Researcher: The target is the sulfur reduction protein DsrE from Archaea, and the binder is a minibinder of 69 residues.
Target sequence: METTILIYATHGTYGRDDDSYGTMLMANAALAKGVPTTLLLVDDGVAMAVAGQDTSRLGLPNNLDEITDFLDLGGRLCILRGSLEERGIRKDELVEGAEVVDTGDVVDLIEGHRITLTF
Starting binder sequence: MRERKFRVSVTDIENDELSFTDEDAKMYIVKDDDGNIIEITIEAKDENGNPVSFILRKDDPVVKIIKRR
The structures and the binding outcomes discussed here all come from computation; none has been measured.

Researcher: The first step makes two substitutions in the binder, arginine 4 to tyrosine and valine 8 to phenylalanine. Is the pair a gain, a loss or neutral for binding?

Modeller: A predicted loss, so the starting design remains the current lead. There, the binder's Arg4 side chain hydrogen-bonds to the backbone of the target's Asp18, and Val8 on strand 1 rests against the target's Phe119. The double variant has no reliable modelled pose, so its new contacts can't be read. Losing a positive charge beside an acidic residue may contribute, but the two changes can't be separated.

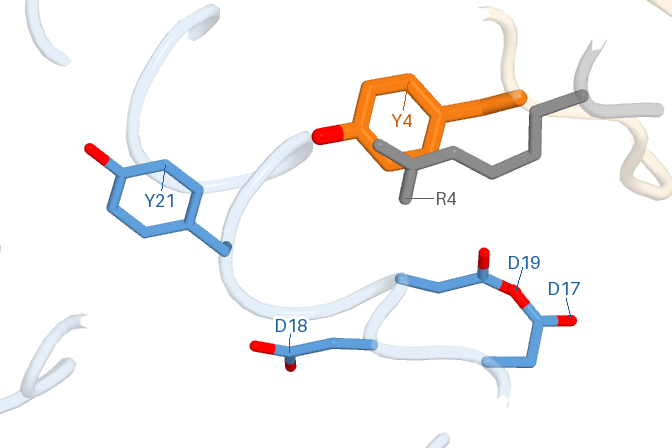
Arginine 4 to tyrosine, with the old side chain gray, the new one orange and target residues Asp17, Asp18, Asp19 and Tyr21 blue, the variant being laid onto the earlier design's pose. Here and below, any dashes link polar atoms that lie close in one sampled model; the discussion ignores those that don't recur across predictions.

Researcher: Next, aspartate 12 to histidine, alone, on strand 1. How would you describe its impact?

Modeller: Negative, most likely, and the current lead stays. Asp12 forms a salt bridge with the target's Arg114 and also touches Ile115. His12 still touches both, but the salt bridge is gone, and the neighbouring Glu14 loses its contacts with Arg114 and the Met1 backbone. The likely reason is charge: histidine can't offer arginine the negative partner that aspartate does.

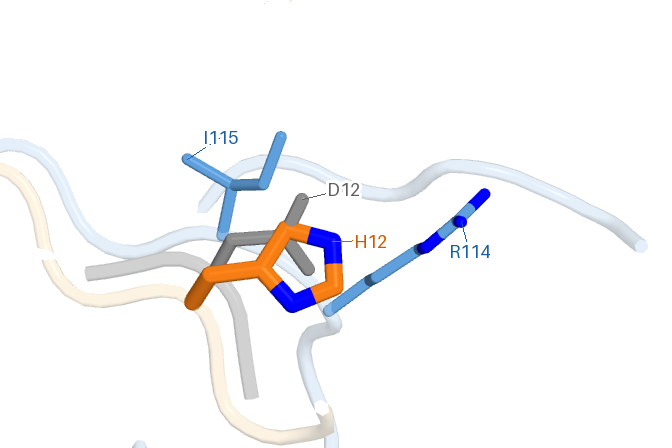
Aspartate 12 to histidine, beside target residues Arg114 and Ile115.

Researcher: This step pairs leucine 56 to tyrosine, on strand 5, with lysine 58 to aspartate, in the loop after it. Helpful or harmful?

Modeller: Harmful, by prediction; neither substitution is kept. Leu56 lies against the target's Met26, Ala30 and the Lys33 side chain, while Lys58 is only marginally in contact with Lys33. The variant's pose is too uncertain to show what replaces this. Tyrosine is larger and more polar than leucine, which may suit this greasy patch poorly, though aspartate 58 could share the blame.

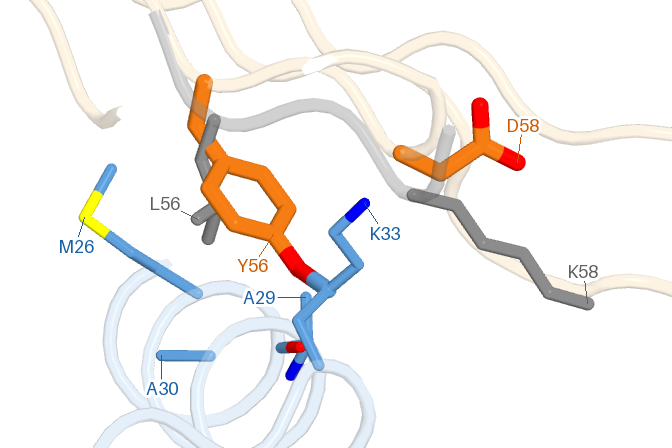
Leucine 56 to tyrosine and lysine 58 to aspartate, near target residues Met26, Ala29, Ala30 and Lys33.

Researcher: Now phenylalanine 6 to leucine, on strand 1, together with lysine 58 to histidine. How is binding affected?

Modeller: It isn't, really, according to the predictions, and the current lead is unchanged. Phe6 sits against the target's Phe119, and Leu6 does the same. His58 has no lasting contact, but Lys58 had little to lose. One greasy side chain standing in for another probably explains the tie.

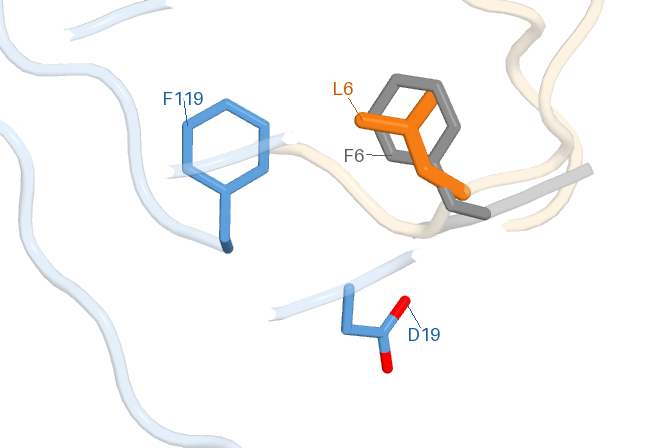
Phenylalanine 6 to leucine, near target residues Asp19 and Phe119.

Researcher: Position 6 again: phenylalanine 6 to tyrosine, with aspartate 24 to glutamate. Claim: this variant is a better binder than the current lead. Agree or disagree?

Modeller: Agree, it is predicted to bind better, and both substitutions carry forward in a new current lead. Tyr6 shifts from Phe119 to the target's Asp18, Asp19 and Gly22, and the binder's Arg4 now also lies against Asp18. Residue 24 touches nothing on the target before or after. Tyrosine's polar hydroxyl may suit this acidic stretch better than a plain ring, though the step doesn't isolate it.

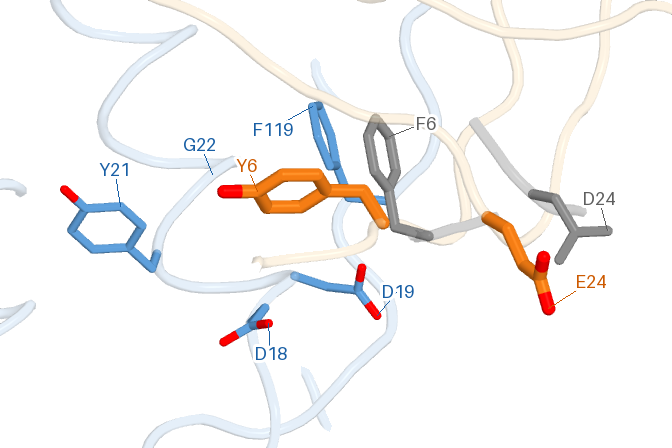
Phenylalanine 6 to tyrosine and aspartate 24 to glutamate, with target residues Asp18, Asp19, Tyr21, Gly22 and Phe119.

Researcher: Valine 10 to aspartate, alone, in the middle of strand 1. How does it alter recognition of the target?

Modeller: Recognition worsens, and by a large margin in the predictions, so Val10 stays. It rests against the target's Leu117. With Asp10 the model finds no dependable pose. The probable cause is a charged side chain placed where a greasy one had a greasy partner.

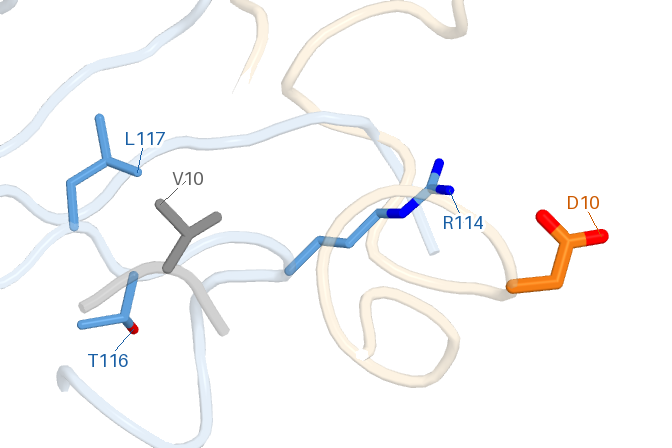
Valine 10 to aspartate, laid onto the earlier design's pose, near target residues Arg114, Thr116 and Leu117.

Researcher: Back to strand 5 for leucine 56 to phenylalanine, by itself. Gain, loss or neutral?

Modeller: Loss, and a large one as modelled; Leu56 is retained. In the current lead it touches the target's Ala30 and Lys33. Phe56 reaches those and Met26 and Ala29 too, so more contact doesn't mean a better prediction here. The bulkier ring may crowd the site. Elsewhere, Arg4 swaps its salt bridge with Asp18 for one with Asp17.

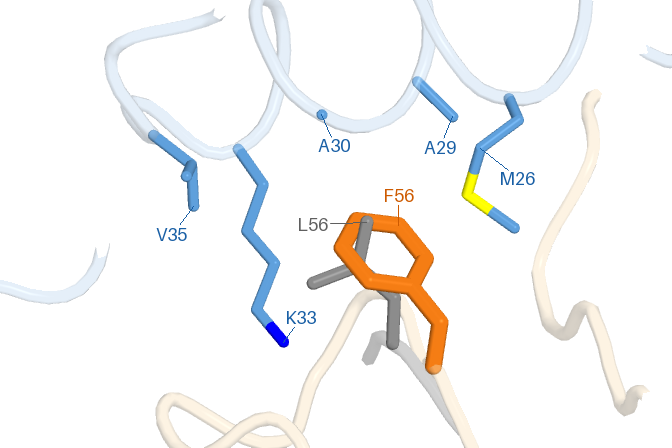
Leucine 56 to phenylalanine, among target residues Met26, Ala29, Ala30, Lys33 and Val35.

Researcher: Two arginines change in this step: arginine 4 to glutamate and arginine 7 to phenylalanine. What impact would you expect?

Modeller: Negative, most likely, and both arginines stay. Arg4 pairs with the target's Asp18. Arg7 forms salt bridges with Asp17 and Asp19 and hydrogen-bonds to His11. Glu4 keeps no steady contact, and Phe7 only grazes Thr118 and Phe119. Removing two positive charges from an acidic patch, and adding a negative one, plausibly explains the result, without showing which change costs more.

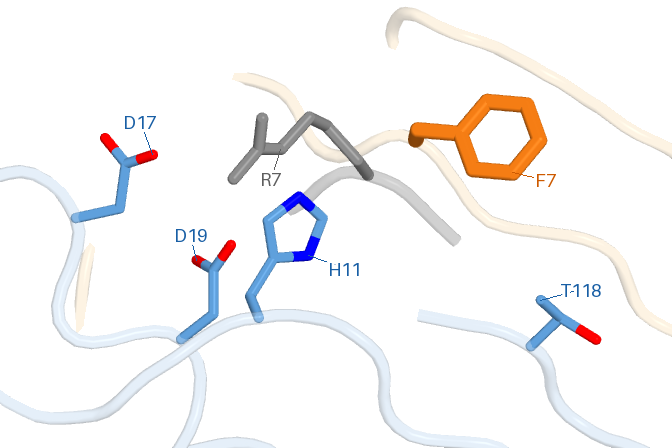
Arginine 7 to phenylalanine, near target residues His11, Asp17, Asp19 and Thr118.

Researcher: Valine 8 to tyrosine comes with arginine 57 to alanine. Is the pair harmful or helpful to the complex?

Modeller: Harmful, and strongly so in the predictions; the current lead stands. Val8 rests on the target's Phe119, and the backbone of Arg57 hydrogen-bonds to Lys33. The variant's pose can't be trusted, so the fate of both contacts is unknown. A large ring in valine's place may fit badly, but this step can't assign the fault.

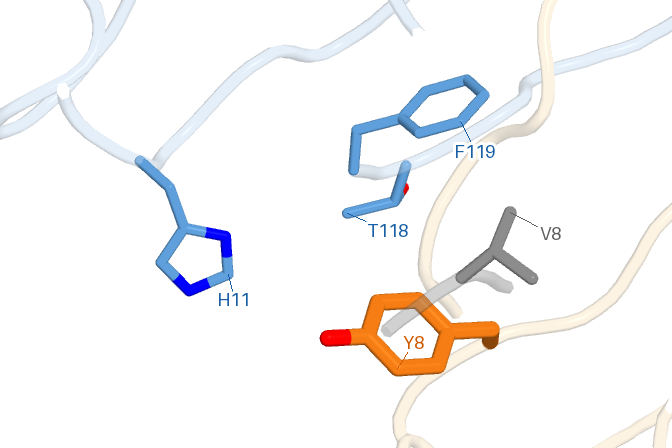
Valine 8 to tyrosine, laid onto the earlier design's pose, near target residues His11, Thr118 and Phe119.

Researcher: Arginine 7 to glutamine, plus methionine 27 to lysine on strand 3. How's binding affected?

Modeller: Negatively, with a large predicted drop, so neither is adopted. Arg7 has its salt bridges with Asp17 and Asp19, while Met27 touches the target's Gly22 and Phe119. No convincing pose emerges for the variant. Glutamine lacks arginine's charge, and lysine brings charge to a greasy contact; either could hurt.

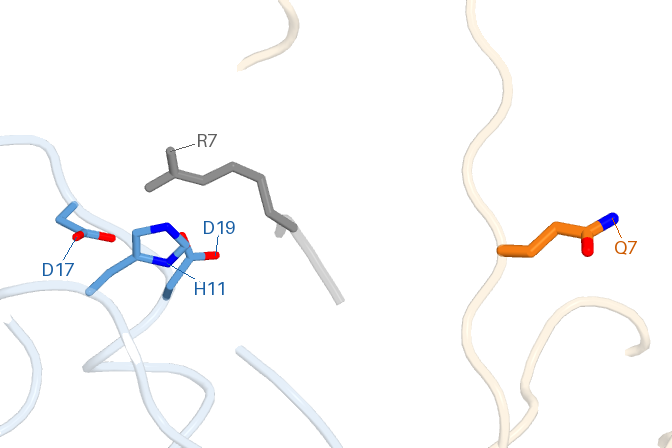
Arginine 7 to glutamine, laid onto the earlier design's pose, near target residues His11, Asp17 and Asp19.

Researcher: A small one: asparagine 15 to threonine, alone, in a loop. Claim: it beats the current lead. Agree or disagree?

Modeller: Disagree; it is predicted to bind worse, and Asn15 stays. Asn15 has only a slight contact with the target's Arg114, and Thr15 has no steady one. So small a change at the interface doesn't really explain the result.

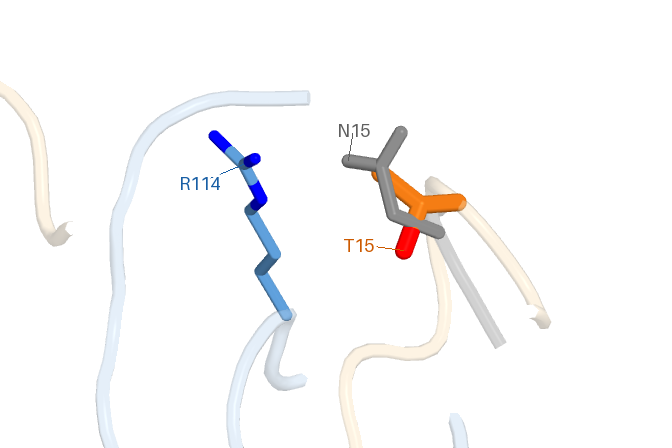
Asparagine 15 to threonine, near target residue Arg114.

Researcher: On strand 1, arginine 7 to threonine and threonine 11 to glutamate go in together. How does recognition change?

Modeller: Recognition worsens greatly, as predicted, and the current lead holds. Arg7 makes its charged contacts with Asp17 and Asp19, and Thr11 pairs backbone to backbone with the target's Thr116. The variant gives no pose worth interpreting. Threonine can't replace arginine's charge, a likely factor, but glutamate 11 may matter as well.

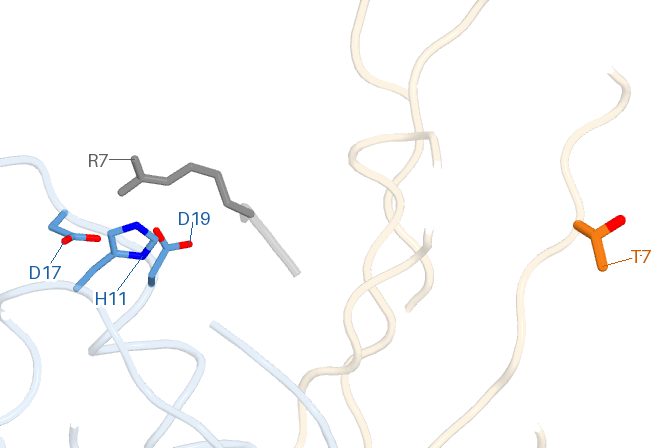
Arginine 7 to threonine, laid onto the earlier design's pose, near target residues His11, Asp17 and Asp19.

Researcher: Arginine 57 to glycine, this time alone. Gain, loss or neutral?

Modeller: A predicted gain, and Gly57 joins the current lead. The hydrogen bond to the target's Lys33 survives because it comes from residue 57's backbone. Leu56 now touches Met26, and the backbone of Ile38 also bonds to Lys33, though Arg4 loses its contacts with Asp18. Removing a positive side chain close to a lysine may ease repulsion.

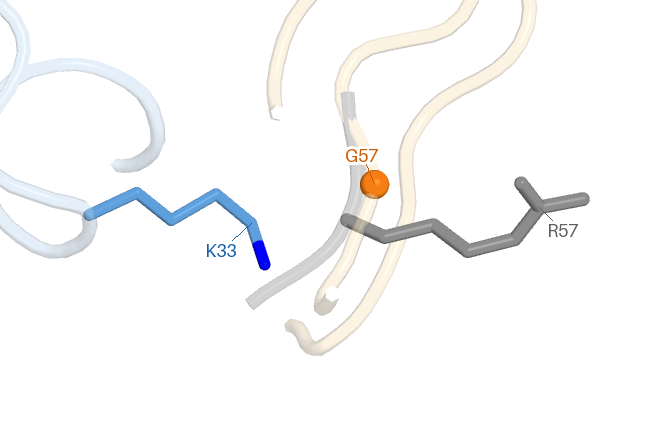
Arginine 57 to glycine, near target residue Lys33.

Researcher: Serine 9 to threonine, alone, on strand 1. What is its impact?

Modeller: Negligible, most likely; the current lead keeps Ser9. Its backbone pairs with that of the target's Thr118, and Thr9 preserves the pairing. Since the contact doesn't use the side chain, one extra methyl group probably matters little.

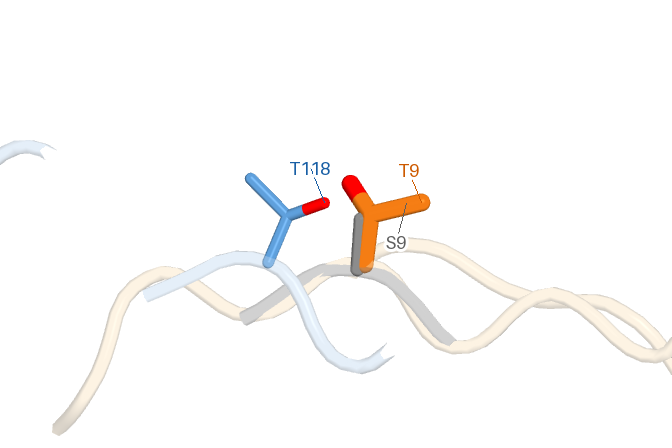
Serine 9 to threonine, near target residue Thr118.

Researcher: Two isoleucines together: methionine 27 to isoleucine and leucine 56 to isoleucine. Helpful or harmful?

Modeller: Helpful, by prediction, and both enter a new current lead. Ile27 keeps Met27's contacts with Gly22 and Phe119 and adds Met26. Ile56 touches Ala30 and Lys33 but gives up Met26 and Ala29. Arg2 and Arg4 now both form salt bridges with Asp18, while Gly57 loses its bond to Lys33. Compact, greasy side chains appear to suit both places, though their shares of the gain are unknown.

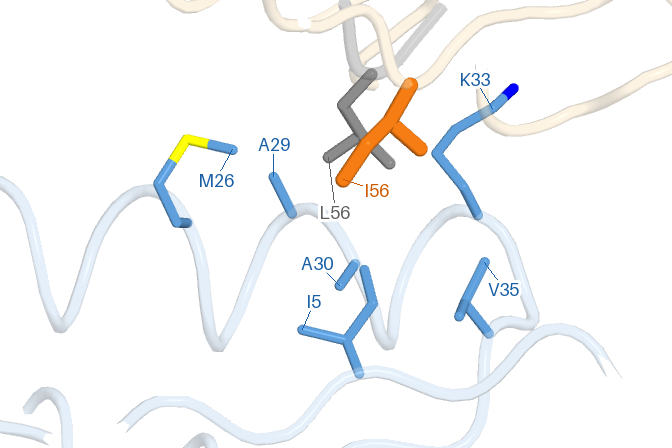
Leucine 56 to isoleucine, among target residues Ile5, Met26, Ala29, Ala30, Lys33 and Val35.

Researcher: Phenylalanine 54 to tryptophan, alone, on strand 5. How's binding affected?

Modeller: Negatively, and by a wide predicted margin, so Phe54 stays. It touches the target's Met26, Ile115 and Leu117; Trp54 loses Leu117. Nearby, Ile42 also loses Leu117 and Ile56 loses Ala30. Tryptophan is probably too large for this spot.

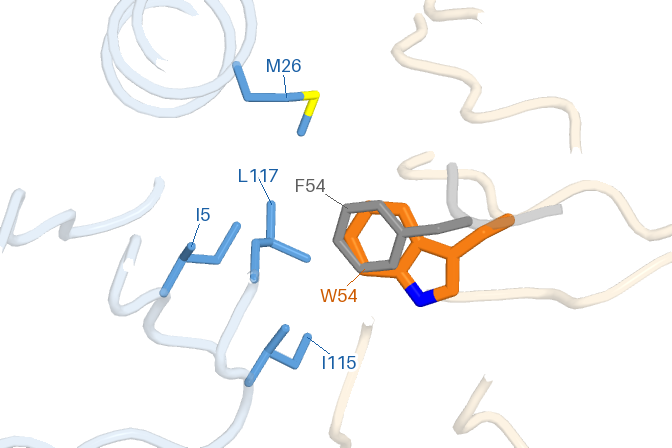
Phenylalanine 54 to tryptophan, among target residues Ile5, Met26, Ile115 and Leu117.

Researcher: Isoleucine 27 to tyrosine, alone. Claim: it's a better binder than the current lead. Agree or disagree?

Modeller: Disagree; it is predicted to bind far worse, and Ile27 remains. Tyr27 leaves Gly22, Met26 and Phe119 for the target's Tyr21 and Leu25. Arg2 loses its salt bridge with Asp18, and Arg7 loses the one with Asp17. The larger, more polar side chain probably can't occupy isoleucine's place.

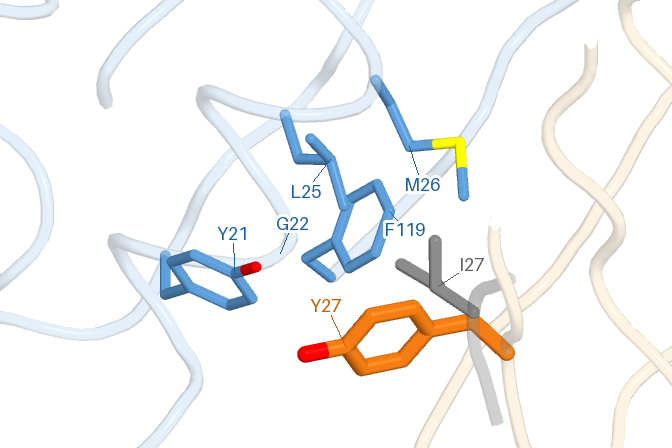
Isoleucine 27 to tyrosine, among target residues Tyr21, Gly22, Leu25, Met26 and Phe119.

Researcher: Phenylalanine 54 once more, now to isoleucine. How does that alter recognition?

Modeller: Recognition worsens, again by a large predicted margin, and Phe54 is kept. Ile54 has only faint contact with Ile115 and Leu117 and none listed with Met26. Arg2 also loses its salt bridge with Asp18. Here the side chain is probably too small to fill the space.

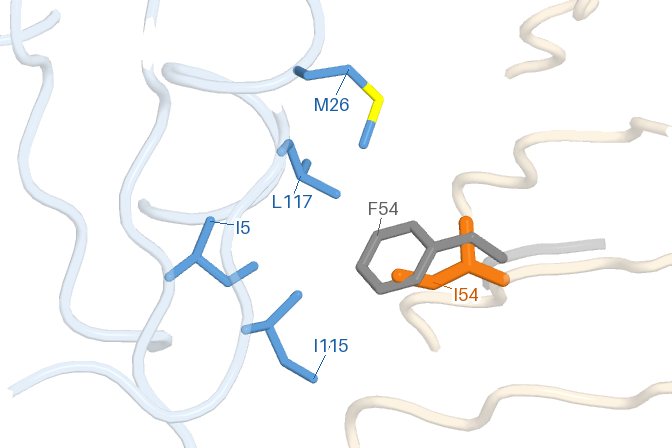
Phenylalanine 54 to isoleucine, among target residues Ile5, Met26, Ile115 and Leu117.

Researcher: Arginine 7 to tryptophan, with glutamate 14 to threonine. Gain, loss or neutral?

Modeller: A predicted loss; the current lead is unchanged. Trp7 drops arginine's contacts with His11, Asp17 and Asp19 and merely brushes Thr118 and Phe119. Thr14 still touches Met1 and hydrogen-bonds to Arg114, but lacks Glu14's salt bridge. Both changes remove a charge that had an opposite partner, which probably explains the loss, in unknown shares.

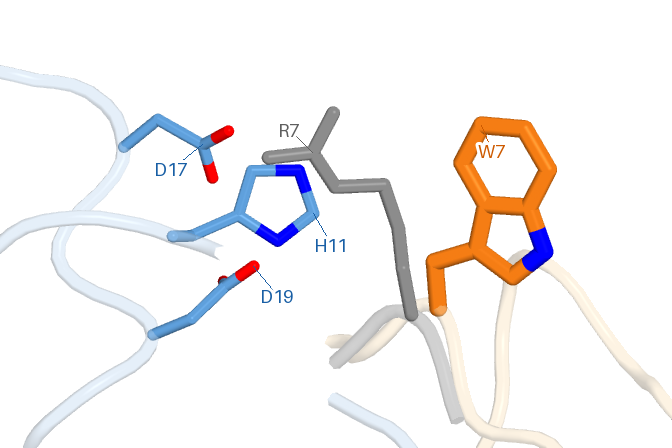
Arginine 7 to tryptophan, near target residues His11, Asp17 and Asp19.

Researcher: Which design finishes best, and what does it carry?

Modeller: The current lead from the double isoleucine step. It holds Tyr6, Glu24, Ile27, Ile56 and Gly57, and is predicted to bind far better than the starting design.
Final binder sequence: MRERKYRVSVTDIENDELSFTDEEAKIYIVKDDDGNIIEITIEAKDENGNPVSFIIGKDDPVVKIIKRR

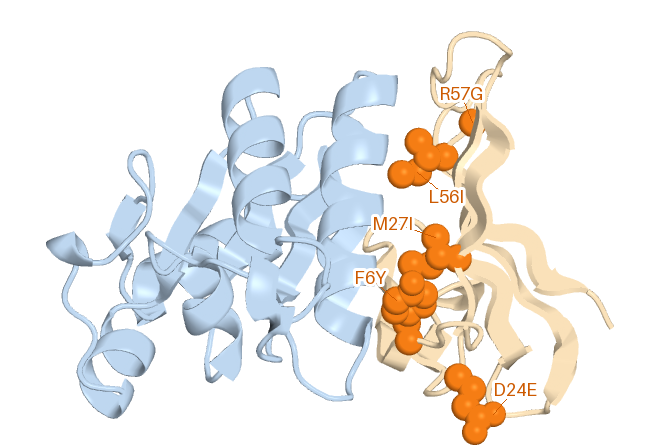
The whole final complex, with the target pale blue, the binder pale orange and the side chains that differ from the start shown as orange spheres.

Researcher: So what does this target want from a binder?

Modeller: The predictions favor positive charge facing the target's Asp17, Asp18 and Asp19. Arg7 is the clearest case: phenylalanine, glutamine, threonine and tryptophan all fare worse there, though always alongside another substitution. Arg4 looks useful with the same caveat. Tyr6 seems to suit the edge of this patch, while leucine merely matches the original phenylalanine.

At the other end, Arg114 favors negative charge: keep Asp12, and probably Glu14.

Between them, the greasy surface wants side chains of the right size. Val10 shouldn't become aspartate. Phe54 loses out to neither the larger tryptophan nor the smaller isoleucine. Isoleucine looks good at 27 and 56, though the two were introduced together; tyrosine at 27 and phenylalanine at 56 are each predicted to be costly alone. Val8 is best left alone, since both larger replacements came with losses, if never in isolation.

Near Lys33, glycine at 57 is favored over arginine. Strand 1's backbone pairing with the target tolerates threonine at 9. Asn15 is worth keeping, even though its contacts don't say why.